Target, a DUF167 domain-containing protein from Chloroflexota: MSEPRLHNGKKGAALTVRVVPGSEKDGIVAVLKDGTLKVGVQAQGEAVNNALLAFLAELFEVPVTKFEIVAGASGVDKLISVLDVDVQTVQEKVFARLQ

Starting binder, a nanobody (VHH): QVQLVESGGGLVQAGDSLRLSCAASGRTDTIFATAWFRQAPGKEREFVAAIIRKFDSTYYADSVRGRFTISKDNAKNTVNLRMNSLKSEDTAIYYCAATRLFLLDLDDPEKSFDYWGQGTQVTVSS

Backbone model:
Amino acid sequence: MSEPRLHNGKKGAALTVRVVPGSEKDGIVAVLKDGTLKVGVQAQGEAVNNALLAFLAELFEVPVTKFEIVAGASGVDKLISVLDVDVQTVQEKVFARLQ
Amino acid sequence: QVQLVESGGGLVQAGDSLRLSCAASGRTDTIFATAWFRQAPGKEREFVAAIIRKFDSTYYADSVRGRFTISKDNAKNTVNLRMNSLKSEDTAIYYCAATRLFLLDLDDPEKSFDYWGQGTQVTVSS
């Protein structure tokens, strides 16, 4: 499946994430050279995806139900879609968290 | 810095196929996504298709879905647009664009793109 899921005619925004399970705390680690957002979560195993989406929902200030893991659900590199996000605001929040 | 050069434009008849290529040079390992946009005379530039480099995930405007295919060739550092079943309304200057940001806005995609090629003309006669 190569296209994002439509939701009320909107396509949303897309980002790539590399998750680091078993981190000391949930948090943004870096924006990697290729544009991937590296995120640590305390959760391990089957709880990782839910913990990642919950963290992103809080950070982006968007309900978790607006997120979907489009690819990479079983791996650490994931393609994620999100609806109703202000891309500029999210970029500012991410970069502020990186110091 | 990233430089982009489009090629493959030309004059074709309705129903024909055409293949555009976008060659990237410079710091190409920093590209998050590459897209094609087009602009017909007197109209605003509009999104055509995009590909996210890491996942090969593709996105299309509704007007071209099923007719156009975006793909990449990592060995050549190119992103290609194969255009089938061309119509007169596909006549436009086609631009290649790239972004290094981590987030691609699919509802207003032009704002996400920082690097632009000079464009290649596609003309579809009836």

The site spans the target's strand at A13–T16, neighboring strand and loop residues, and a helical face running from V87 to F95. The binder's CDR3 lies along the strand, with F102 and L103 against hydrophobic side chains. CDR2 reaches the target's D77–L79 segment, and CDR1 sits by the target's K33–G35.

All structures and binding outcomes here come from computation, not measurement. Residues are numbered sequentially along each chain, without an antibody numbering scheme. Each round makes one mutation in the template, the best design so far, which is initially the starting binder.

## Round 1: L106→K

The binder's L106, in CDR3, packs against the target's P4 and K11 and forms a backbone hydrogen bond with G12. With lysine here, predicted binding is far weaker, and the mutation is dropped. K106 keeps the backbone bond but moves onto the target's L6, G12 and A13 and hydrogen-bonds to S81. These contacts apparently cannot replace leucine's nonpolar packing, and a positive charge may be unwelcome near the target's lysines.

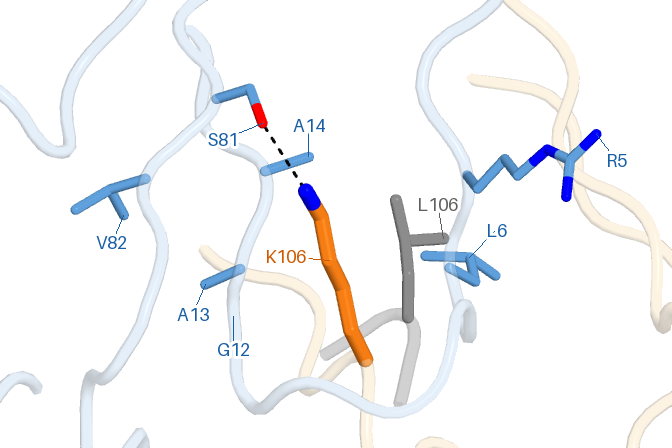
L106→K near the target's L6, G12, A13 and S81, with the old side chain gray, the new one orange and target residues blue. Here and below, any dashes link polar atoms that lie close in one sampled model; the text follows the consensus of the predictions, so the two can differ.

## Round 2: T30→I

T30 in CDR1 only grazes the target's K33 and D34. The isoleucine variant is a much poorer predicted binder, so threonine stays. I30 packs on the target's K33, while the binder's L106 loses its packing on K11. A hydrophobic side chain may be ill suited to this charged loop, though the contacts hardly account for so large a change.

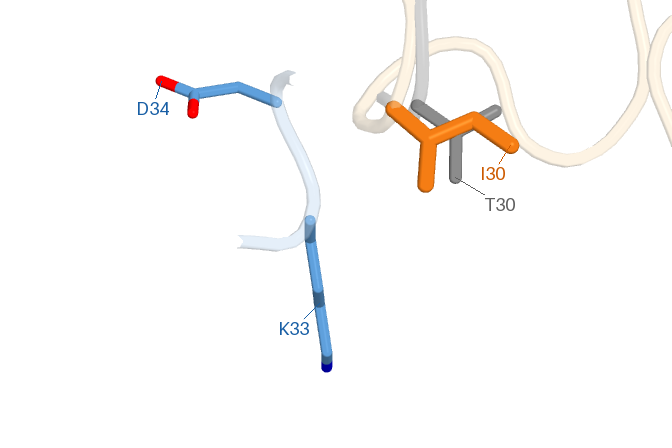
T30→I beside the target's K33 and D34.

## Round 3: L101→S

L101 in CDR3 makes marginal contact with the target's Q91. Serine leaves predicted binding about the same, and the template is unchanged. S101 hydrogen-bonds to Q91, while the binder's F32 loses contact with the target's G35. The leucine side chain seems to contribute little, and the new bond may do no more than replace bonds to water.

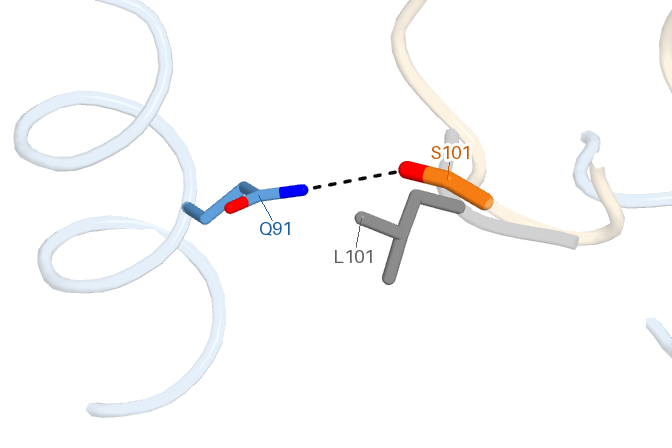
L101→S beside the target's Q91.

## Round 4: D29→Y

D29 in CDR1 packs against the target's K33 and forms a salt bridge with it. Predicted binding is much weaker with tyrosine, which is not retained. Y29 still packs on K33 but has no charge to pair with it, and the binder's L106 shifts its packing from the target's K11 to G12. The lost salt bridge is the likeliest cause.

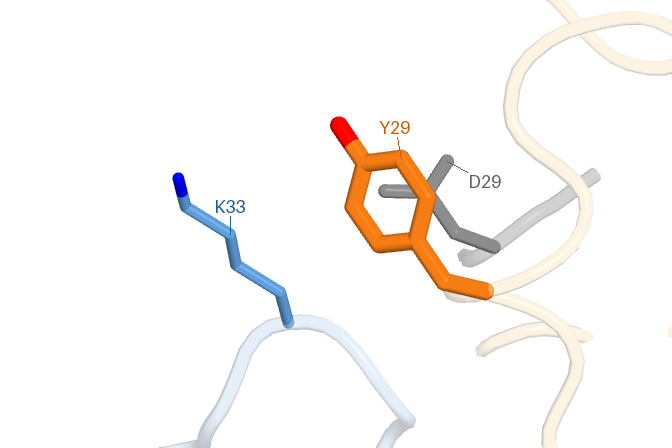
D29→Y beside the target's K33.

## Round 5: R100→S

R100 in CDR3 lies at the edge of the interface, just brushing the target's G35. The serine variant is a poorer predicted binder and is set aside. S100 is equally peripheral. Elsewhere, the binder's I52 gains packing on the target's L79, and F32 loses it on G35. No direct contact explains the decline.

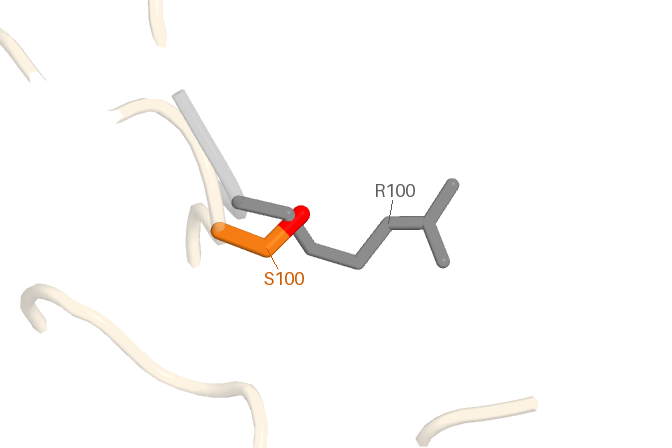
R100→S, with no target residue close enough to be drawn.

## Round 6: S57→V

S57 in CDR2 has only faint contact with the target's L79. Valine makes predicted binding weaker, so the template keeps serine. V57 does pack on L79, which would ordinarily seem a useful hydrophobic pairing. The cost may lie in how a β-branched residue fits the binder's loop, but the contacts do not show this.

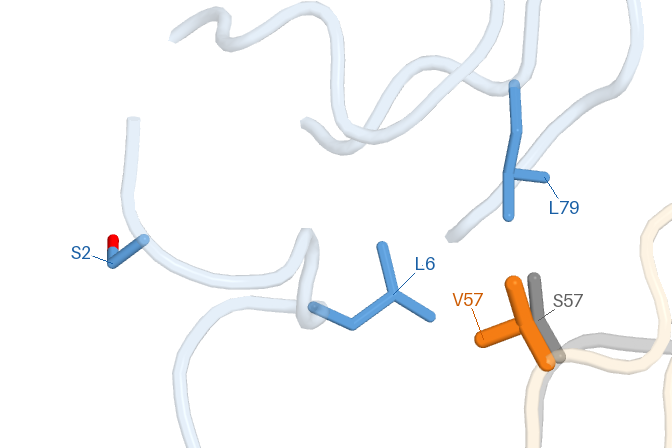
S57→V near the target's S2, L6 and L79.

## Round 7: I52→S

I52 in CDR2 sits lightly against the target's A14, T16 and L79. With serine, predicted binding is far weaker, and the mutation is discarded. The variant cannot be placed on the target with confidence, so its contacts are unknown. Isoleucine may fill space between the proteins or brace CDR2, a role that its sparse contacts would understate.

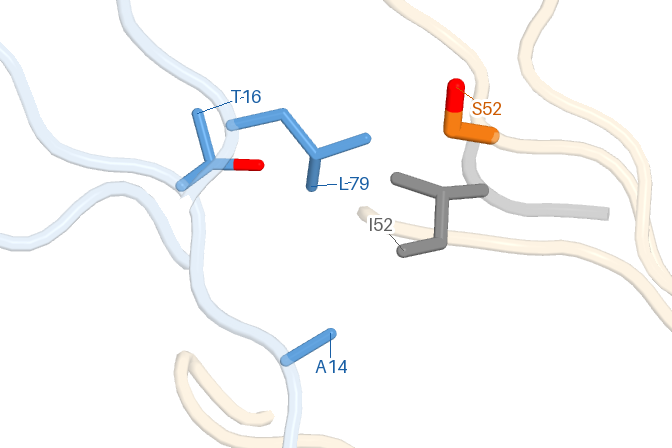
I52→S with the target's A14, T16 and L79.

## Round 8: D107→E

D107 in CDR3 packs on the target's K10 and K11 and hydrogen-bonds to the backbone of K11 and G12. Glutamate yields a much poorer predicted binder, and aspartate stays. E107 keeps its contacts with K11 but loses K10 and the bond to G12, and the binder's L106 also leaves K11. Since the charge is unchanged, the extra methylene probably carries the carboxylate past the spot where it can reach both backbone groups.

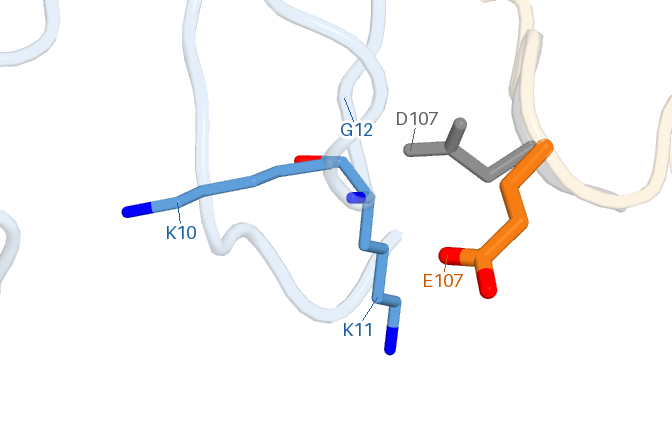
D107→E at the target's K10, K11 and G12.

## Round 9: L101→F

The binder's L101, which skims the target's Q91, now becomes phenylalanine. Predicted binding is much weaker, and the template stands. F101 only grazes the target's G35 and Q91, while the binder's F102 gains L37 and L106 loses K11. Because serine is tolerated here, the bulky ring may disturb the shape of CDR3 while adding little contact of its own.

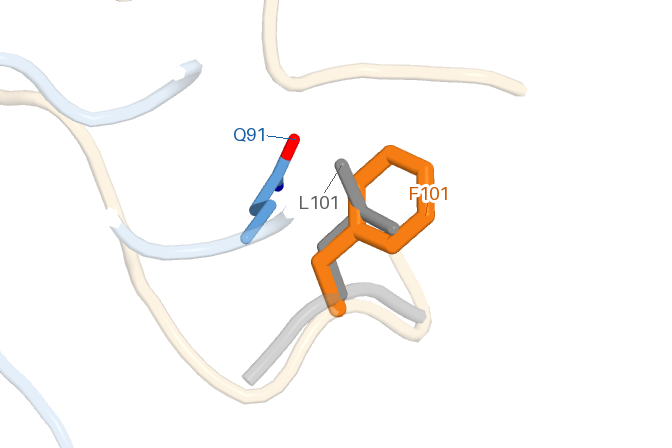
L101→F beside the target's Q91.

## Round 10: L103→I

L103 in CDR3 occupies a hydrophobic patch formed by the target's A13, L15, V87 and V90. The isoleucine variant is a better predicted binder and becomes the template. I103 keeps A13, L15 and V87 and trades V90 for Q91. Isoleucine has leucine's volume but branches closer to the backbone, which may fit the patch better and favor an extended chain alongside the target's strand. The binder's F102 also gains the target's L37, but it does so in two poorer variants as well.

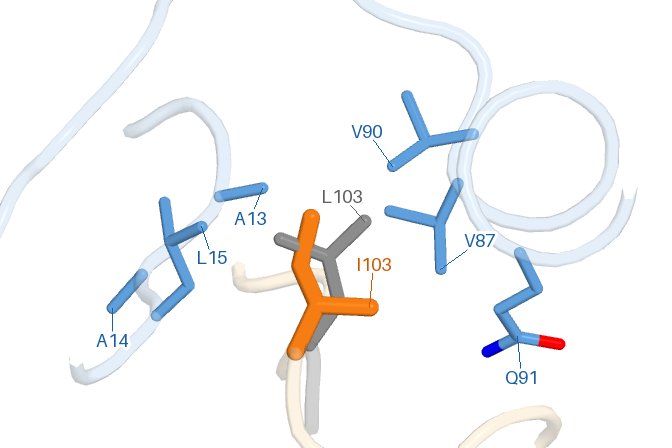
L103→I among the target's A13, L15, V87, V90 and Q91.

## Round 11: S57→R

In the new template, the binder's S57 still lies at the fringe of the target's L79. Predicted binding is essentially unchanged with arginine, which is not carried forward. R57 packs on L79, as valine does in round 6. Neither variant benefits from that contact, and arginine's flexible, unbranched stem may simply be easier to accommodate.

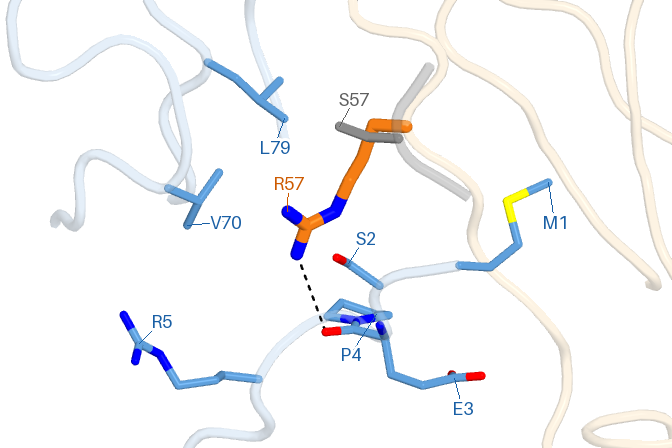
R57 from the S57→R mutation near the target's M1–R5, V70 and L79.

## Round 12: F55→D

F55 in CDR2 rests against the target's T16, A71, D77, K78 and L79. The aspartate variant is a far poorer predicted binder and is dropped. Modelling finds no reliable arrangement for the complex. The mutation removes a broad aromatic surface and would put a negative charge near the target's D77, and either could undermine the CDR2 contact.

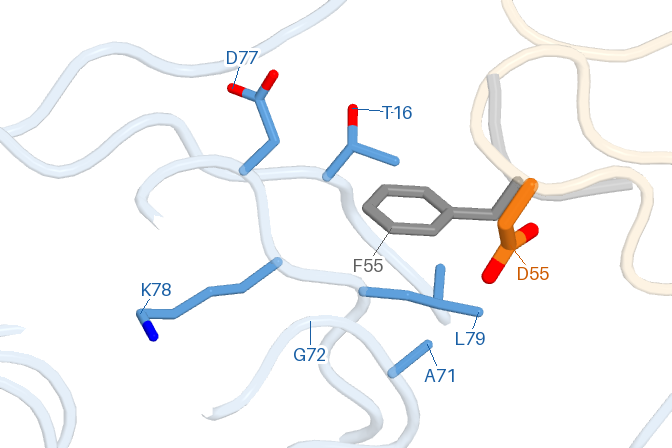
F55→D, laid onto the template's pose, with the target's T16, A71, D77, K78 and L79.

## Round 13: L106→D

In this template, the binder's L106 packs on the target's K11 and retains its backbone bond with G12. Aspartate makes predicted binding far weaker, so leucine remains. D106 keeps that bond but leaves K11, packing on the target's L6 and G12 and hydrogen-bonding to the backbone of H7. The binder's Y60 also loses a backbone hydrogen bond to K11. With both charges disfavored at position 106, the loss of nonpolar packing is a likelier explanation than the sign of the charge.

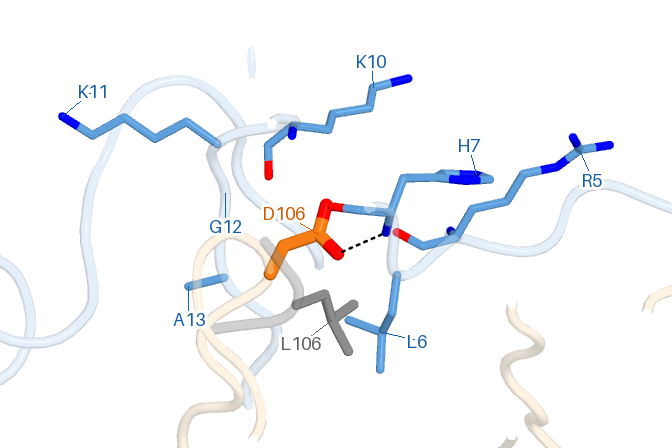
L106→D near the target's L6, H7, K11 and G12.

## Round 14: L106→T

The same binder leucine, lying against the target's K11, is changed to the smaller, uncharged threonine. The result is a much poorer predicted binder, and the template is kept. T106 packs on the target's L6, G12 and A13 and adds hydrogen bonds to the backbone of G12 and A13. It leaves K11, however, and the binder's R65 loses a salt bridge with the target's E3. Extra hydrogen bonds appear to be no substitute for leucine's fit.

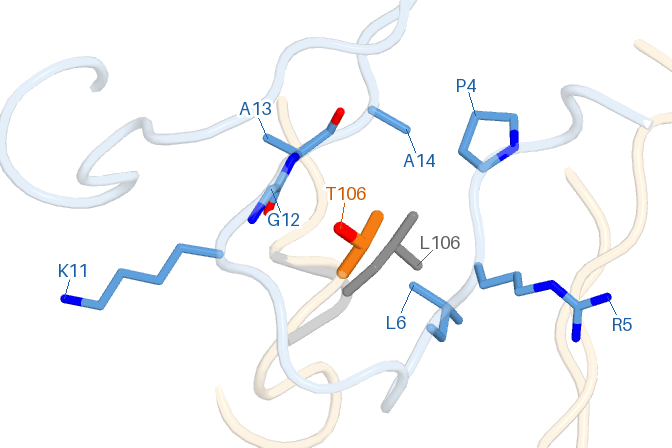
L106→T near the target's L6, K11, G12 and A13.

## Round 15: R100→S

The mutation from round 5 is repeated on the template containing I103, where the binder's R100 again just brushes the target's G35. Predicted binding is about level, and arginine is retained. S100 remains peripheral, while the binder's F32 exchanges the target's G35 for L15 and I52 gains L79. The two rounds suggest that any contribution from R100 is indirect and depends on the surrounding sequence.

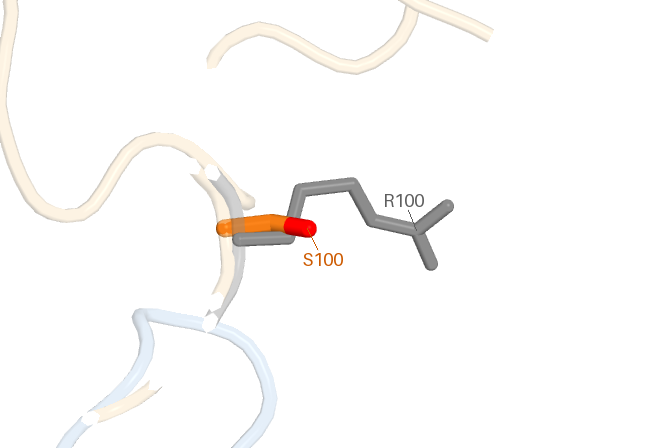
R100→S in the I103 template, with no target residue near enough to be shown.

## Round 16: L106→F

Phenylalanine replaces the binder's L106 at its contact with the target's K11 and G12. Predicted binding is weaker, and the mutation is not adopted. F106 preserves both the packing on K11 and the backbone bond with G12, although the binder's Y60 loses its bond to K11. The penalty is smaller than for lysine, aspartate or threonine, consistent with a site that prefers a nonpolar side chain of leucine's size and shape.

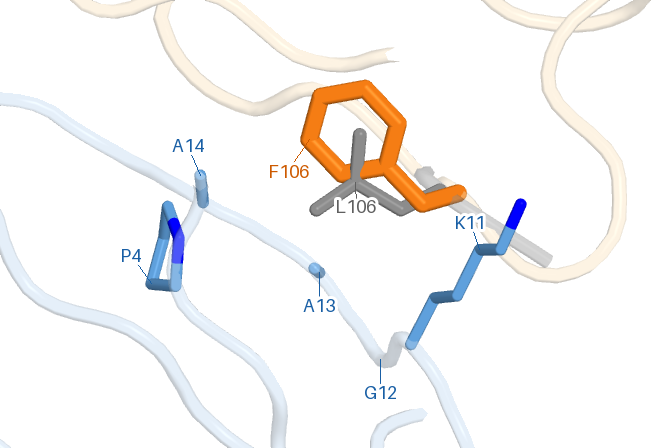
L106→F near the target's P4, K11, G12 and A13.

## Round 17: I103→V

The binder's I103 contacts the target's A13, L15, V87 and Q91. With valine, one carbon shorter, the design is a far poorer predicted binder, so isoleucine stays. V103 no longer reaches A13, and the binder's Y60 loses its bond to the target's K11. Valine shares isoleucine's β-branch, so branching alone seems insufficient. The side chain probably has to fill the patch as well.

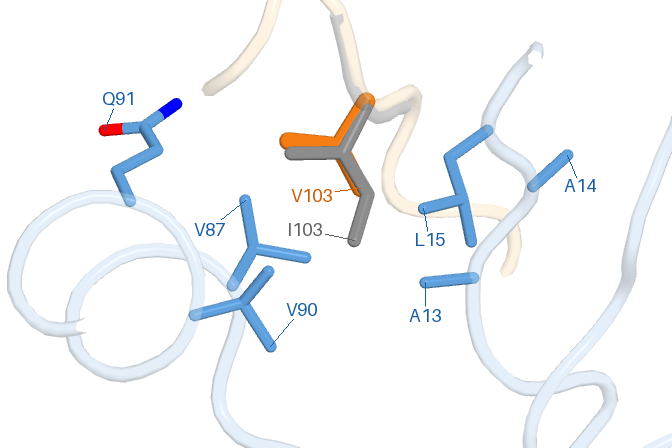
I103→V among the target's A13, L15, V87 and Q91.

## Round 18: F32→N

F32 in CDR1 packs on the target's T16 and G35. Predicted binding is stronger with asparagine, and this variant becomes the template. N32 stays against G35 and hydrogen-bonds to T16, and the binder's F102 gains a backbone hydrogen bond with T16 too. The binder's I52 and L106 pick up the target's L79 and A14, respectively, while F55 loses T16, F102 loses F95 and Y60 loses its bond to K11. The smaller, polar side chain probably suits the threonine and leaves room for CDR3 to extend its pairing with the target's strand.

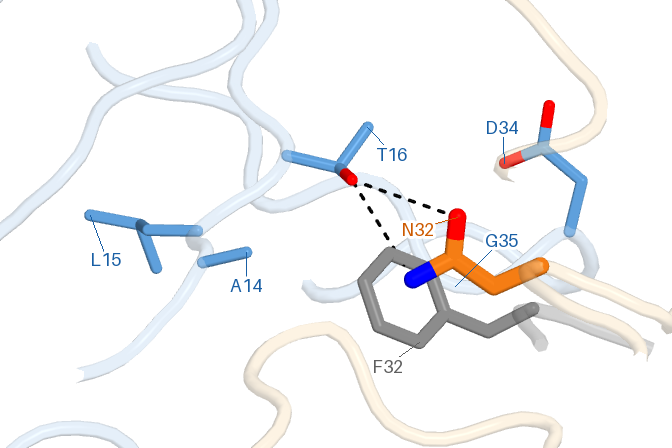
F32→N beside the target's L15, T16, D34 and G35.

## The final design

The best design overall carries L103→I and F32→N: QVQLVESGGGLVQAGDSLRLSCAASGRTDTINATAWFRQAPGKEREFVAAIIRKFDSTYYADSVRGRFTISKDNAKNTVNLRMNSLKSEDTAIYYCAATRLFILDLDDPEKSFDYWGQGTQVTVSS

It is a far better predicted binder than the starting nanobody, and its interface is modelled with confidence.

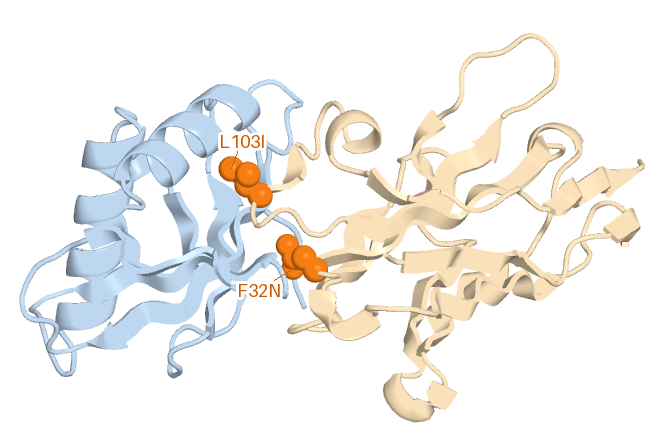
The final complex, with the target pale blue, the binder pale orange and the side chains that differ from the start as orange spheres.

## What the predictions favor

The modelled interface centers on CDR3, where the binder's F102, L104 and L106 form backbone hydrogen bonds with the target's T16, A14 and G12. F102, which is never varied, also packs among the target's L15, V31, L37, V90, Q91 and V94. The predictions favor closely sized side chains along this loop: isoleucine at 103 for the hydrophobic patch, leucine at 106 against the target's K11, and aspartate at 107 for the backbone of K11 and G12.

In CDR1, they favor an acidic residue at 29 opposite the target's K33 and a small polar asparagine at 32 beside T16. In CDR2, they favor keeping the hydrophobic I52 and aromatic F55 against the target's L79 and its neighbors. The binder's K54, also untested, forms salt bridges with the target's D34 and D77.

The changes to avoid are polar or charged residues at binder position 106, a shorter side chain at 103, a longer acid at 107, and small polar replacements at 52 or 55. At the margins, isoleucine at 30, valine at 57 and phenylalanine at 101 all weaken predicted binding, so added hydrophobic bulk is not by itself an advantage against this target.